A minibinder against a Marinimicrobia reactive intermediate/imine deaminase

The surface covered by the binder was made of two helical stretches and their adjoining loops on the reactive intermediate/imine deaminase of a Marinimicrobia bacterium. It mixed hydrophobic side chains with acidic and other polar ones. Structures and outcomes alike were computed, so each change in binding described here is a prediction and not a measurement.

Target sequence: MKRPLSNKTNIPLGPYSQYICSDNYVFTSGQIGINPSSGKLINNNFDDQLLQILENISKLLEESGSSFNKIIKITIYLTDLSNFNELNSILSMFYENKDFDNLPARSTVQVSRLPKDALIEIDVVAKL

Starting binder, 64 residues: SSGPYTREELEEVEKALREAIARGDRALIRQIRELLPDMYRKQEGNTEARAIIKRIHAIIEEYQ

Modelled complex:
Amino acid sequence: MKRPLSNKTNIPLGPYSQYICSDNYVFTSGQIGINPSSGKLINNNFDDQLLQILENISKLLEESGSSFNKIIKITIYLTDLSNFNELNSILSMFYENKDFDNLPARSTVQVSRLPKDALIEIDVVAKL
Amino acid sequence: SSGPYTREELEEVEKALREAIARGDRALIRQIRELLPDMYRKQEGNTEARAIIKRIHAIIEEYQ
């Protein structure tokens, strides 16, 4: 199992890793739209939180030796499923610029509340 | 470059897209599609510009 290098990782936010490498896969923890410079949510806008999450996931995957186009499973937690079409529009736009062999398998669910009152949280599984 | 597209530039992209569709210029349509994520990201807080970009994307998806 591989842990991030100390000089490339943020300080742990709790009793969990940002990602774990096992065999040929990378598993990320749930990511919310945290601005890495401030440590706070980027803002209260759904699109901006989603874009920040995608950037943060991409950086974690690159640090682990993977990449965004190697994602095979994506799990999405929303506080309001009325954002489902907006989520799809943005993800579709961003998938088109990545060389996916196949689009990731996906689950999308509504939850009552997310950490820091985020509107969206995402975790992924990617190949190394 | 590095800055966000202006409203006028986005409207020119939409016009170019519609013309490319009319003549079947798949290469130009693909080039426009590849620009959309960067264009969208650079419009933080600009709801009107983002709506134009989403419309451009929807036109491309319907054509395909």

Every swap was made in the binder, and each mutant was compared with the template, the best design up to that point. The starting binder, which was the first template, could not be placed on the target with confidence.

The first mutant, E to Y at position 34, left predicted binding unchanged. With either the acid or the aromatic ring at this site in the binder's second helix, the pose was too uncertain to assign contacts. The swap was not kept.

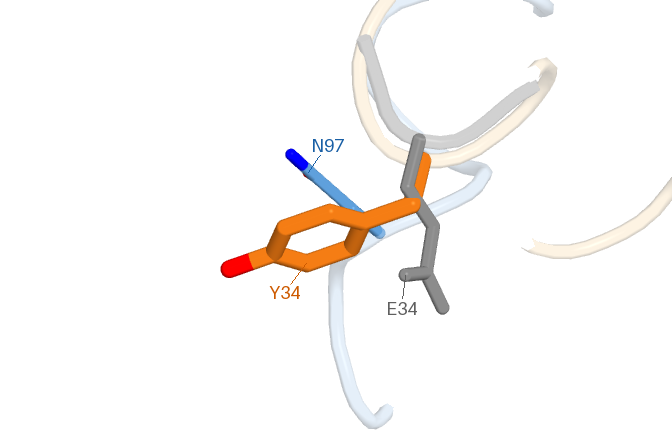
E to Y at position 34 near target N97, with the old side chain gray, the new one orange and the target's residues blue. Throughout, dashed lines are the polar contacts of just the one model drawn; the description keeps to bonds found in a majority of the models.

With E to G at position 34 and E to I at position 44 together, predicted affinity rose. The binder now had a credible pose, in which G34 made no consistent contact and I44, in a loop, rested against the target's I42 and L51. Trading an acid for a hydrophobic side chain plausibly suited those nonpolar partners, although this mutant could not separate the two swaps. It became the template.

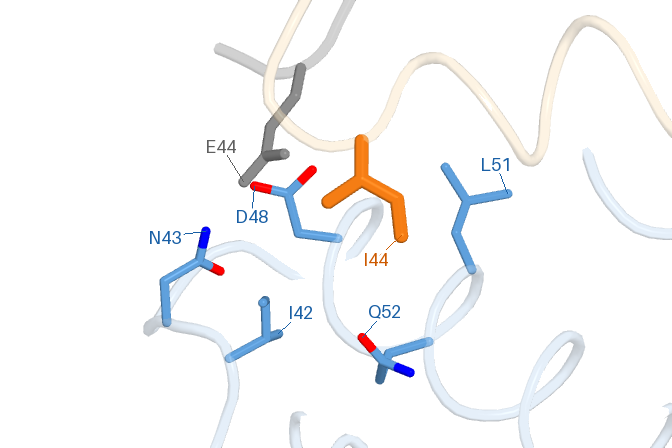
E to I at position 44, with target I42, D48, L51 and Q52.

R to W at position 41 gave a poorer predicted binder. R41, in the second helix, had formed a salt bridge with the target's E55 and leaned on its F94. With tryptophan the pose became unreliable, perhaps because the rigid double ring was too bulky, and the swap was dropped.

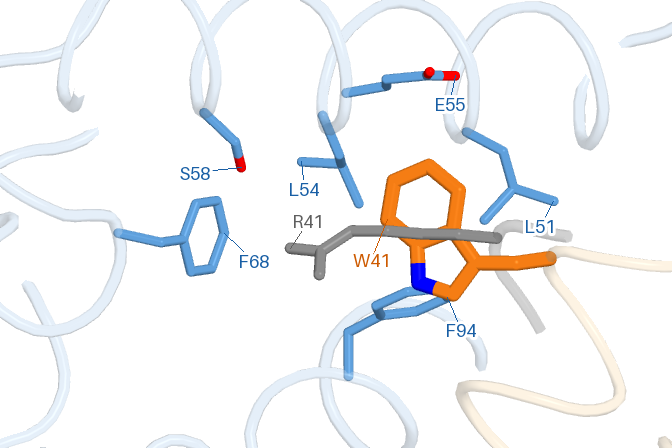
R to W at position 41, with target L51, L54, E55 and F94.

The mutant with Y to M at position 40 ranked about level with the template. Y40 had lain against the target's L51, I90 and M93, and methionine kept all but I90. Meanwhile target M93 gained a contact with binder K54 and lost one with binder L36. Either side chain seemed able to cover this hydrophobic patch, and the template kept tyrosine.

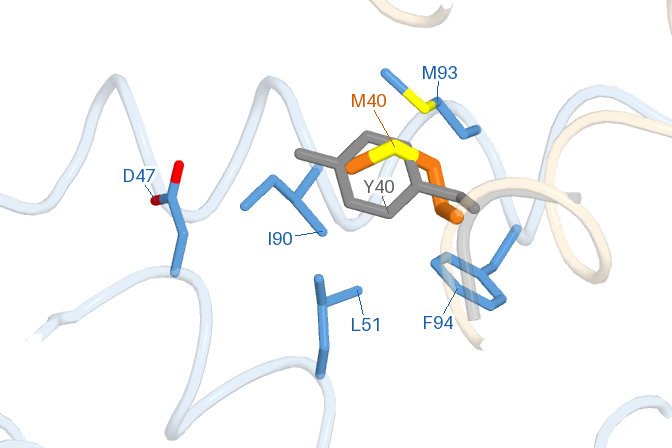
Y to M at position 40, with target L51, I90, M93 and F94.

Predicted affinity held steady with R to M at position 41. Methionine gave up the salt bridge but packed against the target's L54, E55 and F94, so nonpolar contact apparently made up for the charge pair. The template stayed as it was.

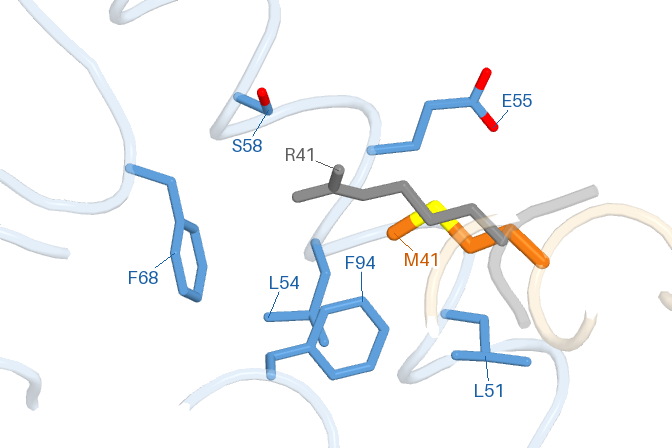
R to M at position 41, with target L54, E55 and F94.

Predicted binding was reduced by E to K at position 61, in the third helix. E61 had only grazed the target's N97, yet reversing its charge left the binder without a dependable pose. So faint a contact did not explain the result. E61 was retained.

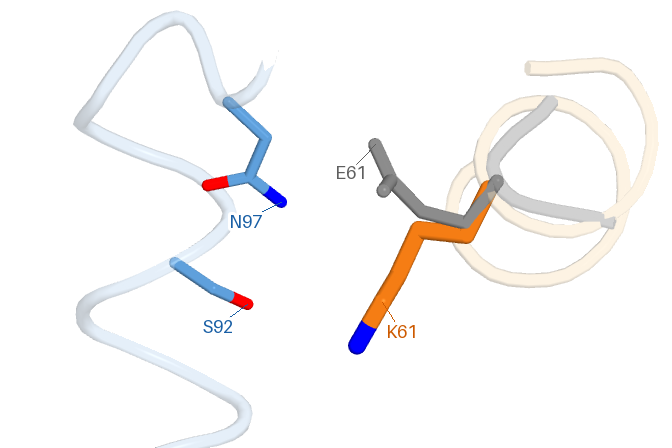
E to K at position 61, with the mutant overlaid on the template's pose near target S92 and N97.

The next mutant combined L to M at position 35, Y to M at position 40 and R to K at position 50, and it ranked higher. Position 35 had no lasting target contact before or after. M40 again touched the target's L51 and M93 but not I90, and M93 again exchanged binder L36 for K54. In the third helix, K50 kept the arginine's salt bridge to target D48 while packing against D47 in place of L51. The position 40 swap had been neutral alone, which hinted at the other two or at the combination. All three were carried forward.

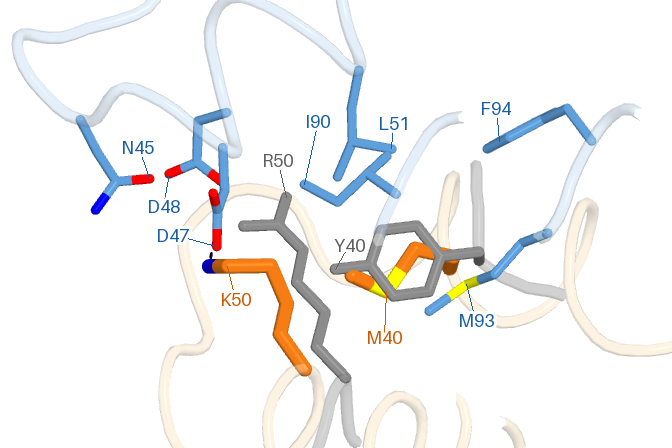
Y to M at position 40 and R to K at position 50, with target D47, D48, L51 and M93.

Q to R at position 31 made no appreciable difference to predicted affinity. Neither side chain engaged the target consistently from this part of the second helix, so the added charge had no evident partner. It was not adopted.

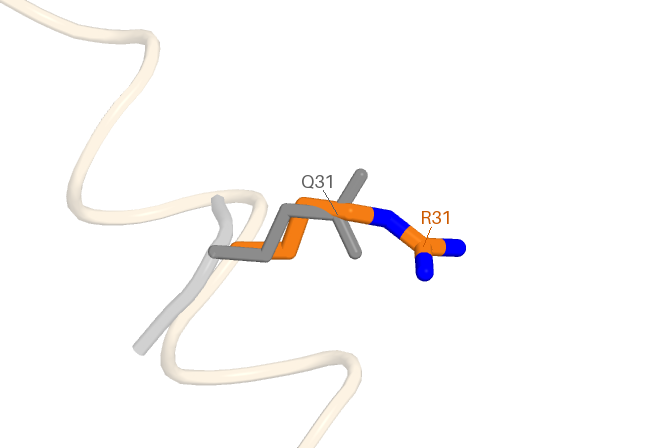
Q to R at position 31, with no target residue near enough to be drawn.

R to L at position 41 increased predicted affinity. The salt bridge was lost, and leucine packed against the target's L51, E55 and F94. Since tryptophan had ranked lower and methionine level, hydrophobicity alone was evidently not enough, and a compact, branched side chain may have fitted best between target L51 and F94. L41 entered the template.

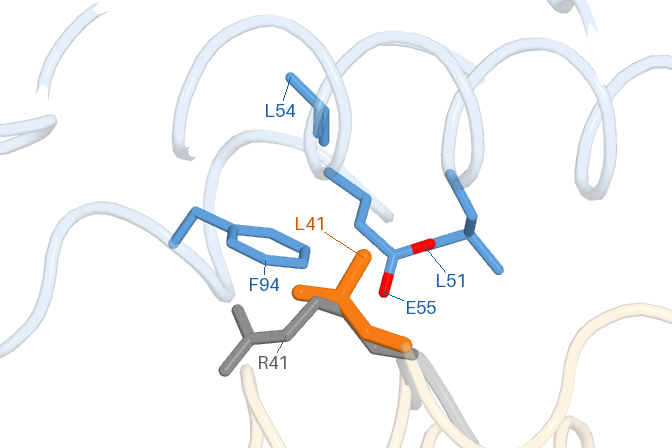
R to L at position 41, with target L51, L54, E55 and F94.

With K to R at position 50, predicted affinity fell. Both residues formed a salt bridge with target D48, and the only other difference was that binder I53 lost touch with target M93. The contacts offered no clear cause, but this reversal suggested that lysine had contributed to the earlier triple mutant's gain. K50 stayed.

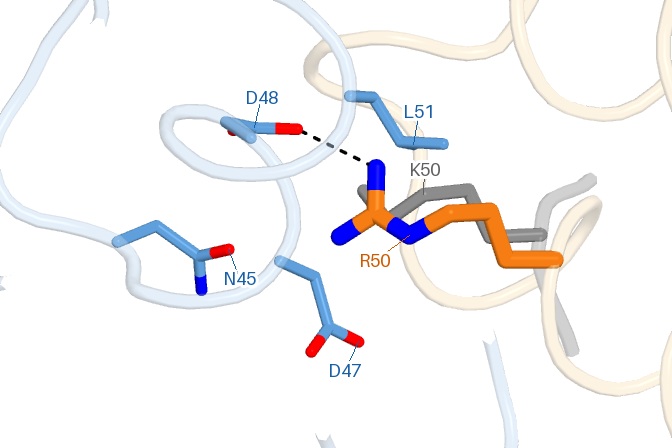
K to R at position 50, with target D47, D48 and L51.

I to N at position 44 made a far poorer predicted binder. In the template, I44 packed against the target's I42, D48, L51 and Q52, whereas asparagine reached only I42. A small polar amide probably could not fill the space that the hydrophobic isoleucine had occupied, which also pointed to I44 as a source of the double mutant's earlier gain. The swap was discarded.

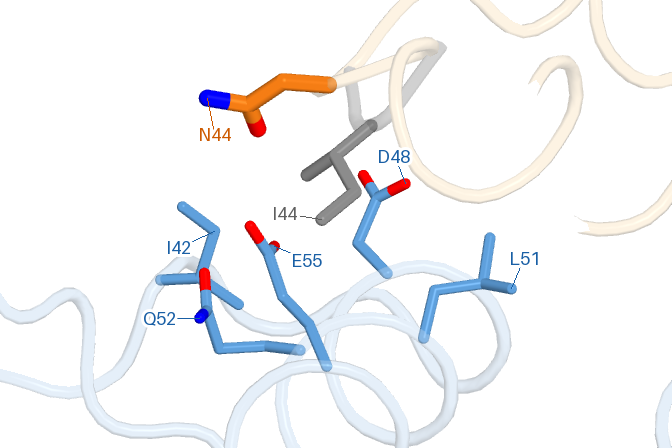
I to N at position 44, with target I42, D48, L51 and Q52.

Predicted binding was essentially the same after H to M at position 57. Both side chains lay against the target's S92 and M93 from the third helix, suggesting that the ring was not essential. Binder Q64 picked up a hydrogen bond to target N97 without visible benefit, and H57 remained.

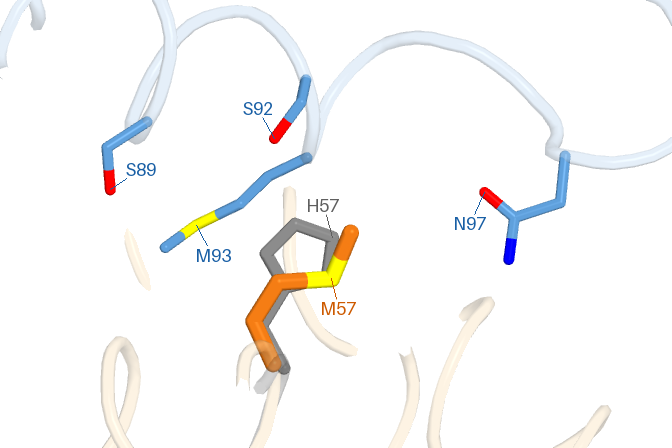
H to M at position 57, with target S92, M93 and N97.

K to L at position 54 neither raised nor lowered the ranking noticeably. Lysine had formed salt bridges with the target's D47 and E86. Leucine instead touched target S89, and binder P37 gained a contact with target M93. The new packing may have offset the lost charge pairs. The template kept K54.

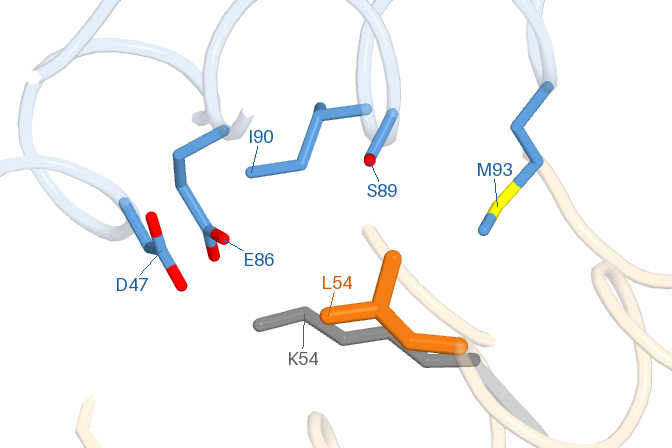
K to L at position 54, with target D47, E86 and S89.

G to L at position 34 also left predicted affinity about where it was. Leucine, like glycine, only brushed the target's E96, and a new salt bridge between binder R30 and that same residue brought no net gain. This position appeared to lie at the margin of the interface, and glycine stayed.

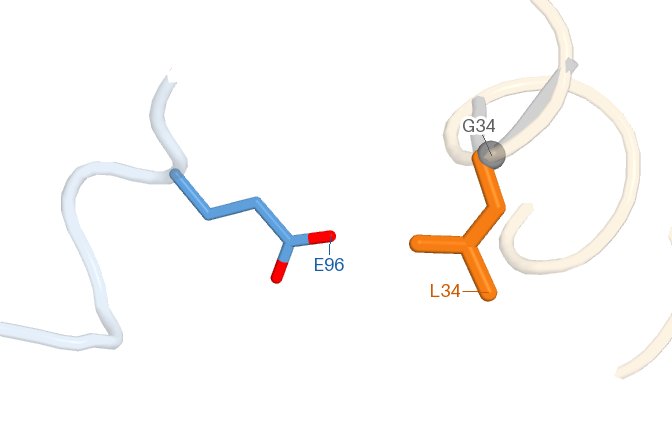
G to L at position 34, with target E96.

Predicted affinity decreased sharply with P to L at position 37, in the second helix. Leucine kept the proline's contact with target F94 and added N97, to which the backbone of binder G34 also hydrogen bonded. However, binder R33 lost its hydrogen bonds to the backbone of target S92 and M93, along with its packing on M93. Replacing the compact, rigid proline may have shifted the helix and pulled R33 out of place. P37 was kept.

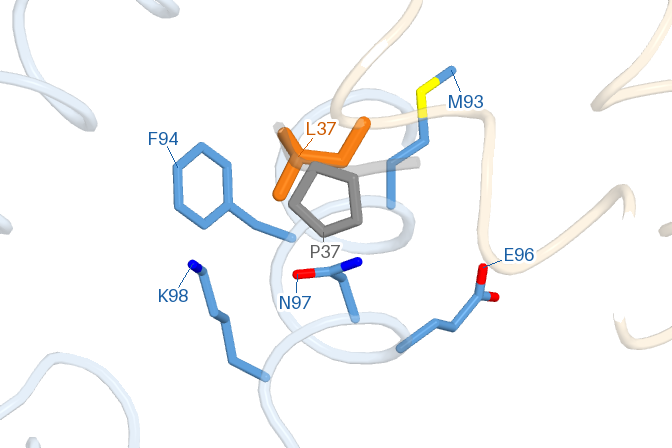
P to L at position 37, with target M93, F94 and N97.

Q to S at position 43 improved predicted binding. Both residues, at the end of the second helix, made only glancing contact with target D48, and binder I53 lost its contact with target M93. These contacts did not account for the gain. The mutant became the template.

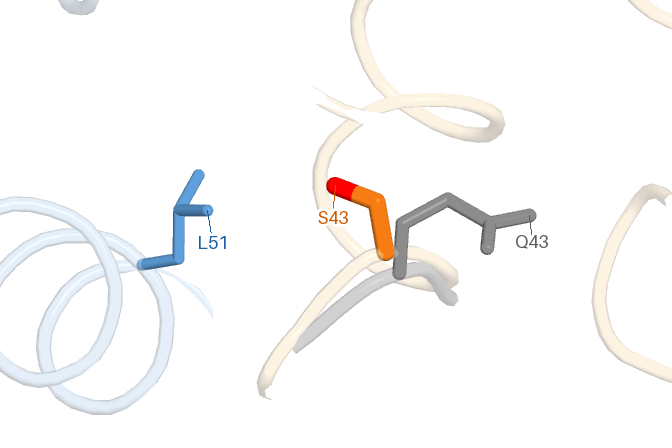
Q to S at position 43, with target L51.

That last template was the best design overall. It carried G34, M35, M40, L41, S43, I44 and K50, ranked far higher than the start and had a confidently predicted interface.

Final binder: SSGPYTREELEEVEKALREAIARGDRALIRQIRGMLPDMMLKSIGNTEAKAIIKRIHAIIEEYQ

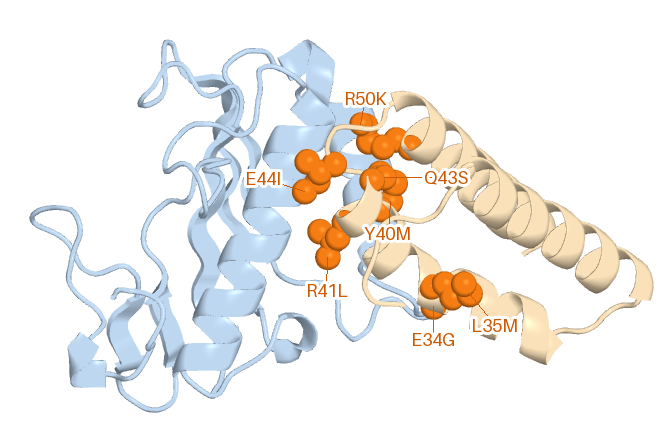
The whole final complex, with the target pale blue, the binder pale orange and the side chains that differ from the start as orange spheres.

Taken together, the predictions favored a hydrophobic center on this target. Binder M40, L41 and I44 gathered around target L51, and binder L36, P37, M40, L41 and H57 covered target M93 and F94. The preferred side chains were isoleucine at position 44, leucine at 41 and proline at 37, while 40 accepted methionine or tyrosine and 57 accepted histidine or methionine.

Around that center, the favored design placed polar contacts. Binder R33, never itself swapped, hydrogen bonded to the backbone of target S92, M93 and Y95, and the backbone of binder G45 bonded to target D48. Lysine was preferred to arginine at position 50, opposite target D48, while the salt bridges from binder K54 to target D47 and E86 could be traded for leucine packing. Serine was favored over glutamine at 43 for unclear reasons, and positions 31 and 34 showed little preference. The predictions argued most strongly against asparagine at 44 and leucine at 37, and also against tryptophan at 41 and lysine at 61.